# Shaping a nanobody against iridovirus protein 242L

A tryptophan, the bulkiest residue of the binding site, lies beside a phenylalanine on a strand of the putative GIY-YIG domain-containing protein 242L from Iridovirus. Helices and loops complete the site with a mixture of nonpolar, polar and charged side chains.

Target sequence: MEEKNGWNIYMVTMKNGNIYTGISNNVLKRFDTHCNGKGAKCLRGKGPLKLSWFSKANYSHGEAASLEYTIKKQTKKVKLQIIKLNVLDVKTFLNGKMK

Starting nanobody: QVQLVETGGGLVQAGGSLRLSCAASGRISSYFNMAWFRQAPGTEREFVALIDTDGITRYADSVKGRFVISRDNDKNMAYLQMNSLKSEDTAIYYCGALLPLGAGTIIDESRVAYWGQGTQVTVSS

Co-folded model of the target and the binder:
């Protein structure tokens, strides 16, 4: 089964400093939807929102979903490291981090 | 995708002023920090100025007090007012859009998500 590449993982920082992880094939449009209150329910009322990071590497939809699941289990500290280091490919980062 | 287009470059005498403009495509530019970098021949692209999403500014030491960065989110514009220009300011100036940065983050070209094409500024004696 061939899946379309072009999915990215991204992080949104809420006003309270909490970090939301998501995936999209159009991160900027998805972030705009969040800012307009029409995206994820957990982000509504949590503004101002900031798009704090997105992966430069592209993934298939299935791979992005798997990575999203793994990243959502990480601590806030790990998510902040991804943002601070401007991680390009989370697979490489997660492999190094898990060592 | 964000497209950025710089205008306002040109030839100016030392001591003069120029105002650079950066037009961003679409309304999503307000989600980014906006910055100016410059590159002289034979050098690496260097940071000049940044204005974040909250309007807070940072400047390279070489331009503090002479350059002023600003933005107009309603018009999807960022500006660089350059005063008291010196021959050392001769360079191609690039507008960049950056994701919001954490406190203490070093600003360099690796942080830029989208670049403009650049506009030449030449300062003559």

All structures and binding changes described here are computational predictions, not experimental observations. Residues are numbered sequentially along each chain, without an antibody numbering scheme.

All three binding loops of the starting nanobody meet the target. In CDR1, I28 and F32 rest against target L28, while Y31 lies against target F31, D32 and C35 and hydrogen-bonds to that aspartate. In CDR2, D54 forms a salt bridge with target K50. In CDR3, L99 covers the target strand from L51 to F54, P100 meets target K50, and Y114 meets target L28. Binder S110 and R111 add backbone-mediated hydrogen bonds with target N86 and K84, respectively.

Each candidate is made from, and compared with, the best design so far, called the baseline.

## 1. Y31F and F32W

Changing two CDR1 aromatics, Y31F and F32W, gives a large predicted loss. No reliable pose emerges. The first change removes the hydroxyl that can bond to target D32, and the second puts a larger ring beside target L28. Either could be responsible.

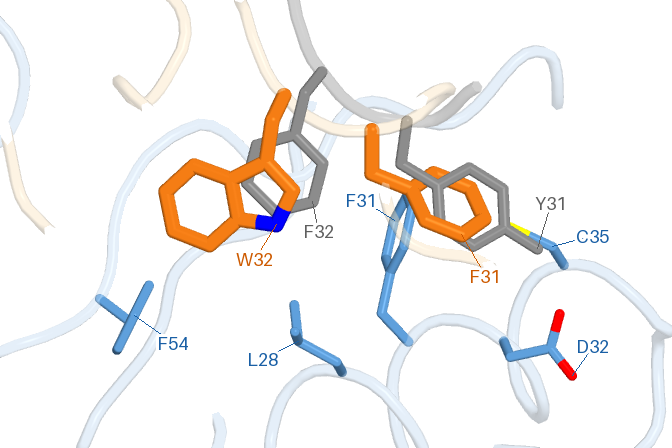
Y31F and F32W near target L28, F31, D32 and C35, with old side chains gray, new ones orange and target residues blue. Throughout, dashed lines are the polar contacts of just the one model drawn; the discussion ignores those that don't recur across predictions.

## 2. L99W and Y114V

With L99W and Y114V in CDR3, the candidate ranks far lower. Its placement on the target is uncertain. Tryptophan may crowd the strand where leucine fits, and valine may be a poor substitute for the ring beside target L28.

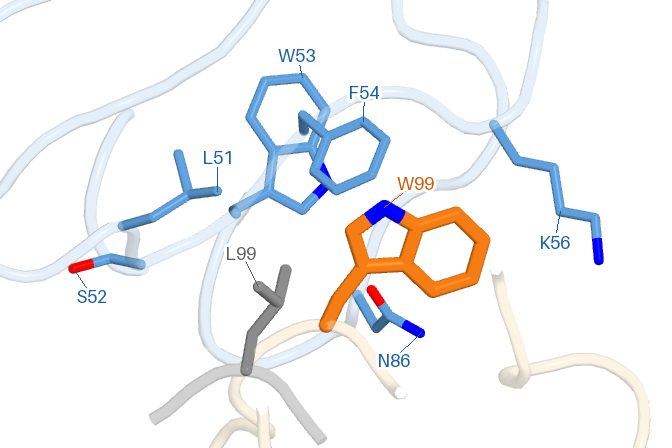
L99W beside target L51, S52, W53 and F54.

## 3. L99I

L99I alone brings a predicted loss. Isoleucine keeps the contacts with target S52, W53 and F54 but misses L51. It matches leucine in size and branches closer to the backbone, so shape seems to matter along this strand.

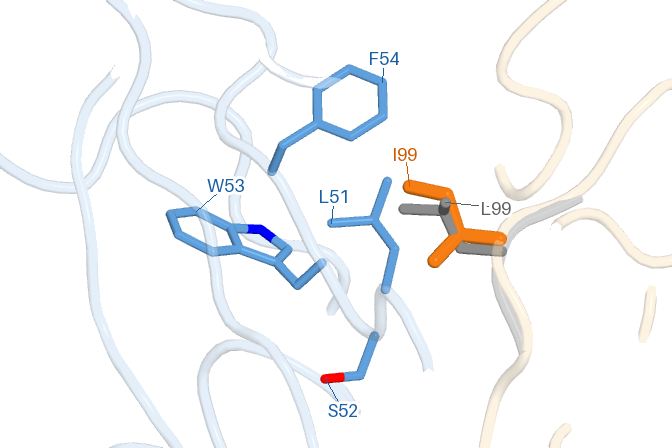
L99I against target residues L51 to F54.

## 4. Y114V

On its own, Y114V ranks far lower. Tyrosine lies against target L28, whereas the valine variant has no dependable pose. A short, branched side chain may fail to fill the space or support the base of CDR3. This change could account for candidate 2 by itself, leaving the effect of L99W unknown.

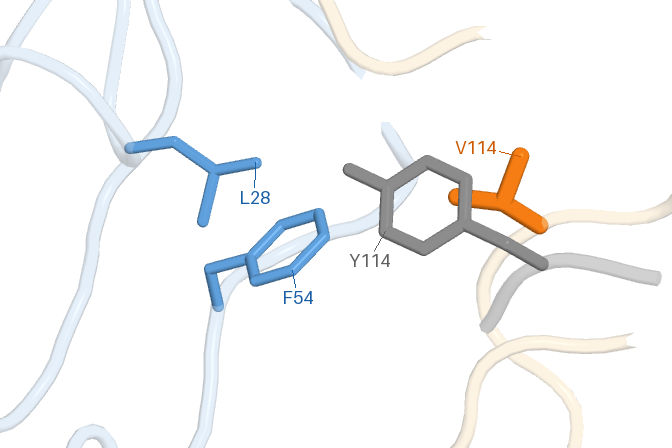
Y114V with target L28 and F54.

## 5. S30R and N33D

The CDR1 pair S30R and N33D yields a predicted gain, and both changes enter the baseline. Neither position holds a steady target contact before or after, and binder Y114 loosens its contact with target L28. The contacts do not explain the gain.

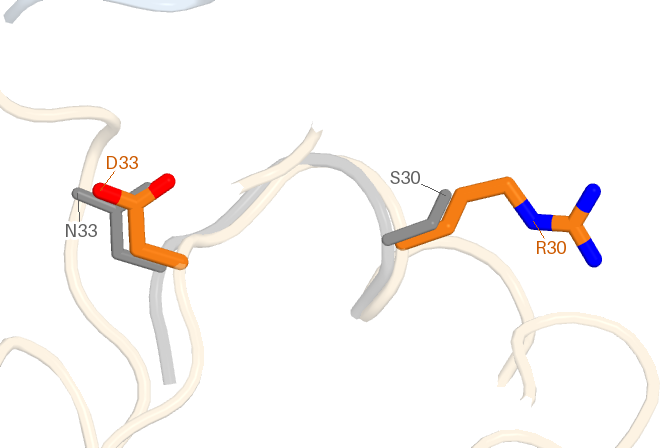
S30R and N33D, with no target residue near enough to draw.

## 6. R27Y, D54W and Y114I

A large predicted loss follows R27Y, D54W and Y114I. In the baseline, R27 of CDR1 forms a salt bridge with target D32, as D54 does with target K50. Both bridges disappear. Y27 lies against target L28, K29 and D32, W54 finds no lasting partner, and I114 meets target F54. Binder S110 also picks up a backbone hydrogen bond to target N86. These new contacts may be poor compensation for two charge pairs.

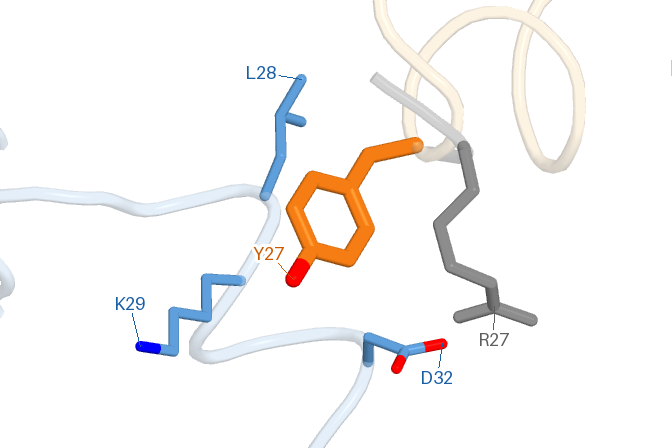
R27Y near target L28, K29 and D32, with the old binder laid onto the new pose.

## 7. F32D and P100N

Combining F32D with P100N drops the candidate far down the ranking. The complex cannot be modelled with confidence. Aspartate puts a charge where a ring covers nonpolar target L28, and asparagine replaces a proline that touches target K50 and may stiffen CDR3.

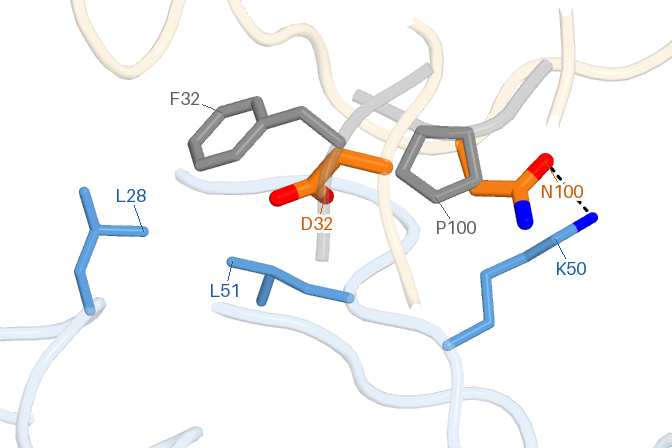
P100N and F32D with target L28, K50 and L51.

## 8. I28M, Y31N and P100D

The candidate carrying I28M, Y31N and P100D ranks far below the baseline. It has no trustworthy pose, so only the old contacts offer clues. Methionine is more flexible than the isoleucine against target L28, asparagine probably cannot span target F31, D32 and C35, and aspartate removes the proline ring beside target K50.

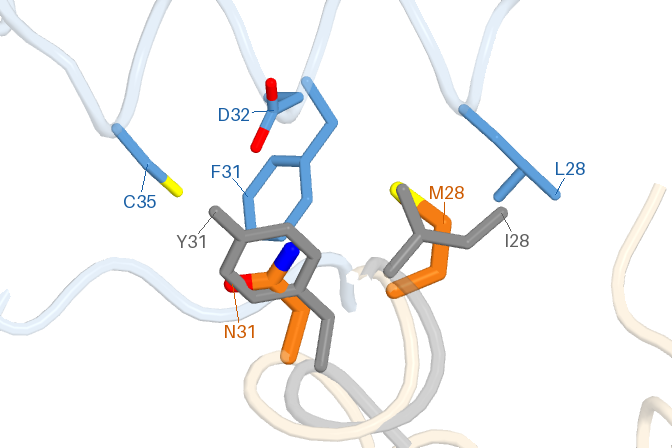
Y31N and I28M near target L28, F31, D32 and C35.

## 9. Y31G, P100D and R111D

Together, Y31G, P100D and R111D produce a large predicted loss. No clear binding arrangement remains. Glycine strips the ring from the target helix around F31, and the proline beside target K50 is again replaced. Baseline R111 hydrogen-bonds to the backbone of target I83 and K84; an aspartate side chain cannot donate such bonds. All three changes may contribute.

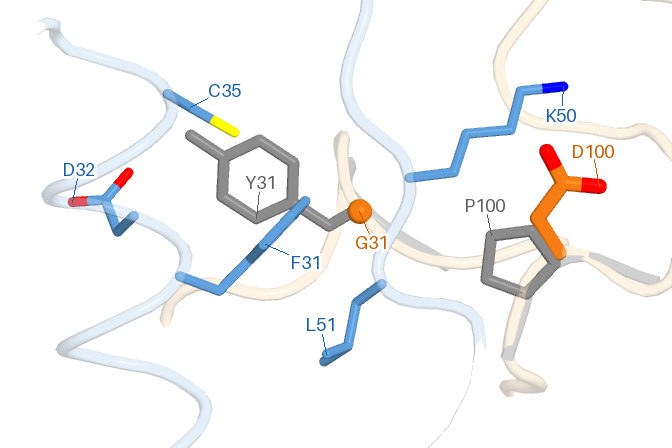
Y31G and P100D near target F31, D32, C35 and K50, with the variant laid onto the earlier design's pose.

## 10. F32Y, R111T and Y114K

F32Y, R111T and Y114K leave the candidate ranked far lower. Its pose is unresolved. Threonine is probably too short to reach the backbone of target I83 and K84, while the other two changes bring a hydroxyl and a charge near nonpolar target L28.

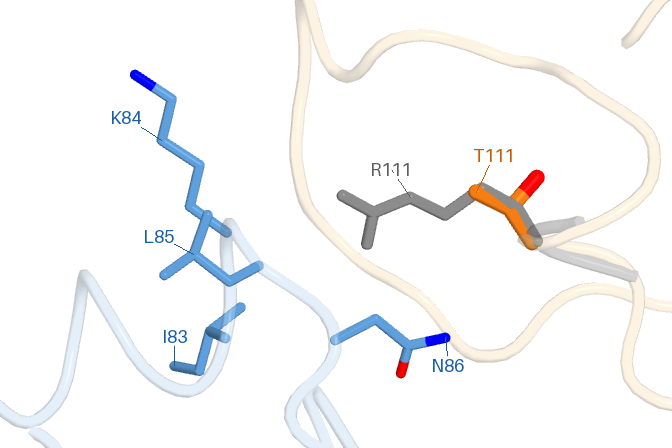
R111T near target I83, K84 and N86, with the variant laid onto the earlier design's pose.

## 11. D54Q

The single CDR2 change D54Q causes a large predicted loss. Neutral glutamine gives up the salt bridge with target K50 and makes no steady contact in its place. Binder R111 gains contact with target N86, and Y114 with target L28, without rescuing the design. This isolated change suggests that the charge pair matters, and it offers one explanation for candidate 6.

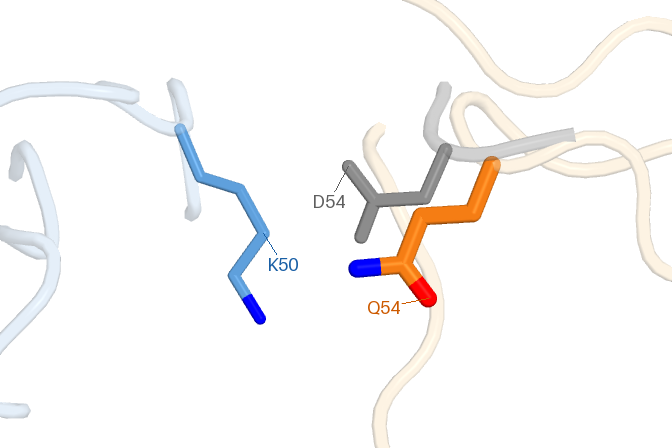
D54Q beside target K50.

## 12. R27H and R111Y

Replacing two arginines, through R27H and R111Y, gives a much lower rank. No convincing complex is predicted. Histidine, shorter and mostly neutral, is a poor salt-bridge partner for target D32. Tyrosine is unlikely to reproduce arginine's bonds to the backbone of target I83 and K84.

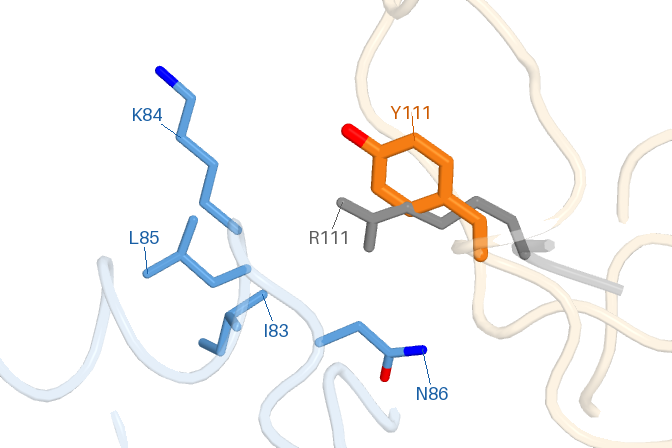
R111Y with target I83, K84, L85 and N86.

## 13. G102L

G102L in CDR3 ranks higher and joins the baseline. Glycine has no steady target contact, but leucine reaches I83 and K84 on a target helix. The predicted gain plausibly comes from burying nonpolar surface, since even lysine offers a hydrocarbon stem below its charged tip.

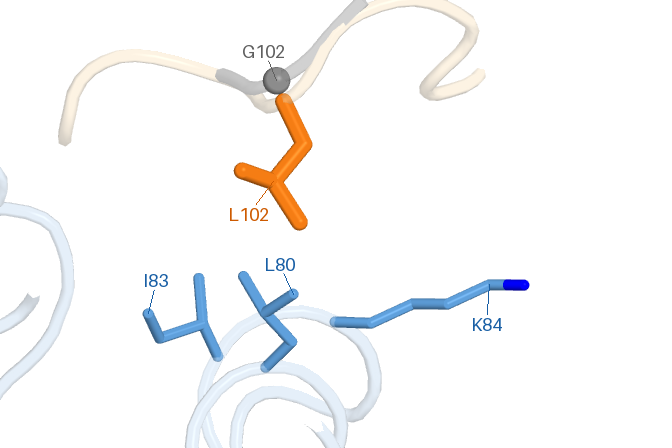
G102L beside target L80, I83 and K84.

## 14. R27Q and T53L

For R27Q with T53L, the prediction is a large loss. Q27 only grazes target D32, where arginine forms a salt bridge. In CDR2, L53 loses threonine's faint contact with target K50, and neighbouring D54 loses its bridge to that lysine. Binder R30 now pairs with target D32, which may leave the disturbed CDR2 as the larger cost, although the two changes are not separated.

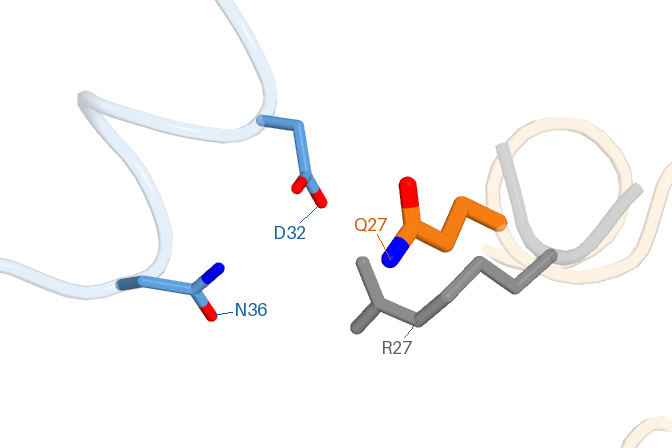
R27Q near target D32 and N36.

## 15. Y31P and L102M

Y31P together with L102M ranks far lower. The binder cannot be placed reliably. Proline removes the ring and hydroxyl facing the target helix around D32, and it may distort CDR1. Methionine looks a milder substitution against target I83 and K84, but its own effect is unknown.

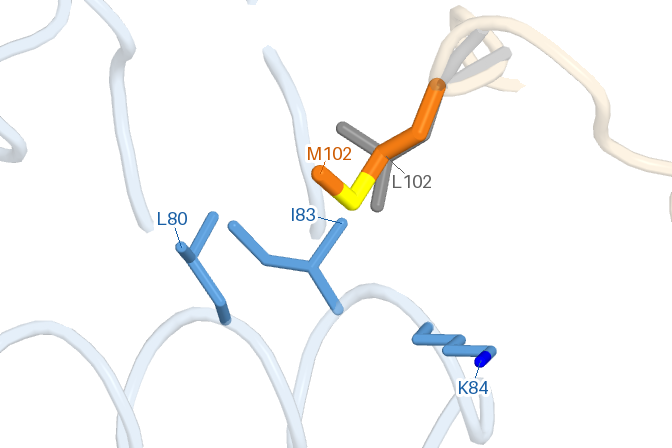
L102M near target L80, I83 and K84, with the variant laid onto the earlier design's pose.

## 16. L99F

L99F results in a predicted loss. Like isoleucine, phenylalanine touches target S52, W53 and F54 but not L51. Binder Y31 also loses target C35, while A113 gains a backbone hydrogen bond to target K56. Both single changes at position 99 thus suggest that leucine's shape is better suited to reaching target L51.

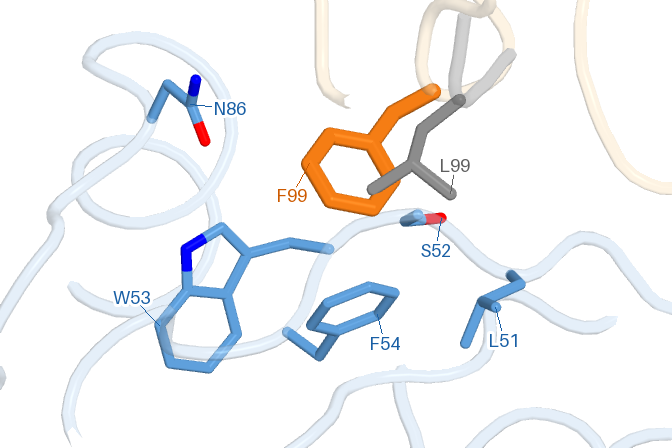
L99F with target L51 to F54 and N86.

## 17. L102Q, R111E and Y114I

Three CDR3 changes, L102Q, R111E and Y114I, bring a large predicted loss. The pose becomes uncertain. Glutamine puts a polar group against target I83, and glutamate cannot donate a side-chain hydrogen bond to the backbone of target K84. Isoleucine removes a ring that lightly brushes target L28 and F54. No single cause can be assigned.

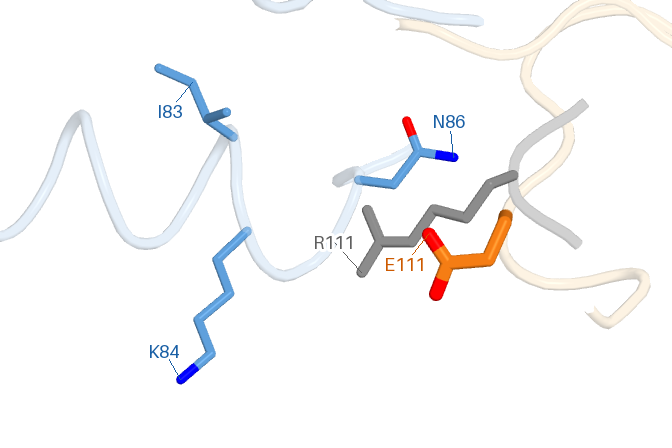
R111E near target I83, K84 and N86.

## 18. D108S

D108S leaves the ranking essentially unchanged, and the baseline keeps aspartate. Neither side chain at this CDR3 position makes a lasting target contact, so the charge appears to matter little here.

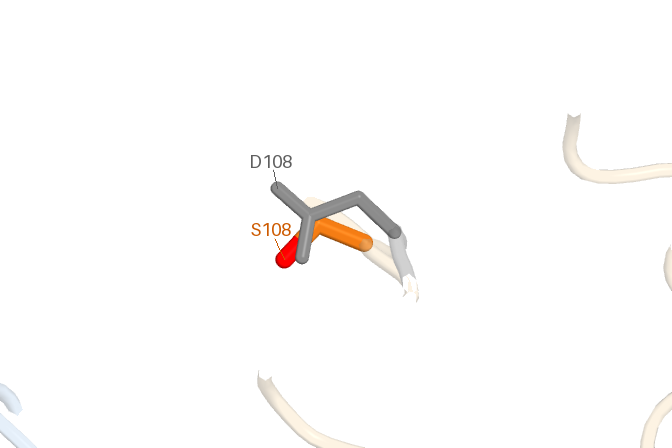
D108S, with no target residue close enough to show.

## 19. T105M, A113V and Y114F

With T105M, A113V and Y114F in CDR3, the candidate ranks higher, and all three changes are kept. M105 reaches target K84 and V113 reaches target F54, both from positions without steady contacts before. F114 settles against target L28, which the baseline tyrosine only skims. Binder R111 trades a bond to the backbone of target K84 for one to S52, and L99 loses target W53. Added nonpolar contact is a plausible reason for the gain, though no one change can take the credit.

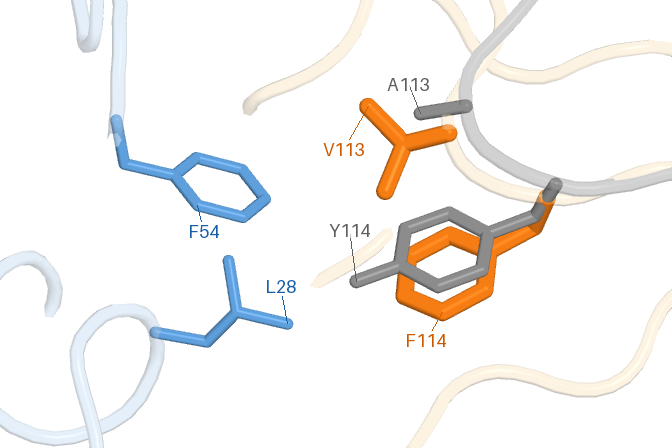
Y114F and A113V with target L28 and F54.

## What the target wants from a binder

Candidate 19 is the best design overall and ranks far above the start. It carries S30R, N33D, G102L, T105M, A113V and Y114F.

Final sequence: QVQLVETGGGLVQAGGSLRLSCAASGRISRYFDMAWFRQAPGTEREFVALIDTDGITRYADSVKGRFVISRDNDKNMAYLQMNSLKSEDTAIYYCGALLPLLAGMIIDESRVVFWGQGTQVTVSS

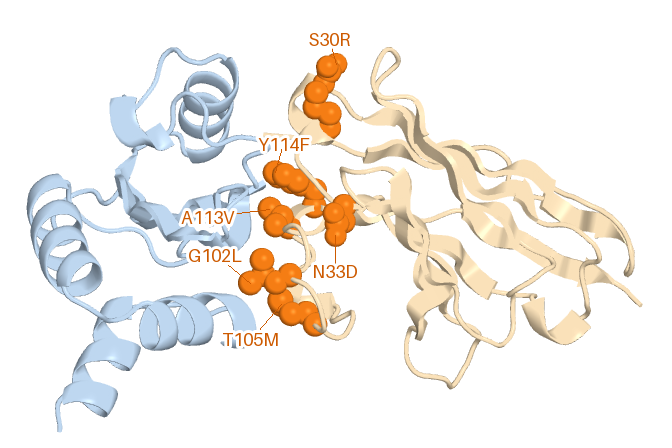
The whole final complex, with the target pale blue, the binder pale orange and side chains that differ from the start as orange spheres.

The predictions favor well-fitted nonpolar side chains in CDR3. Leucine is preferred to isoleucine or phenylalanine at 99, against target L51 and F54. Leucine also helps at 102, where it finally touches target T13 and I83. M105 and V113 extend this surface, with support only as part of a group. Position 114 appears to need an aromatic ring, which joins binder I28 and F32 around target L28.

They also favor keeping specific polar partners. The clearest is aspartate at 54, opposite target K50. Evidence from combined changes supports R27 and Y31 facing target D32, P100 beside target K50, and R111 donating hydrogen bonds to the target backbone. R30 and D33 are favored as a pair, for reasons the contacts do not reveal.

The changes most clearly disfavored are removing the charge at 54 and replacing the ring at 114 with a short, branched side chain. Less directly, the predictions argue against shrinking Y31, replacing R111, or placing charges beside target L28.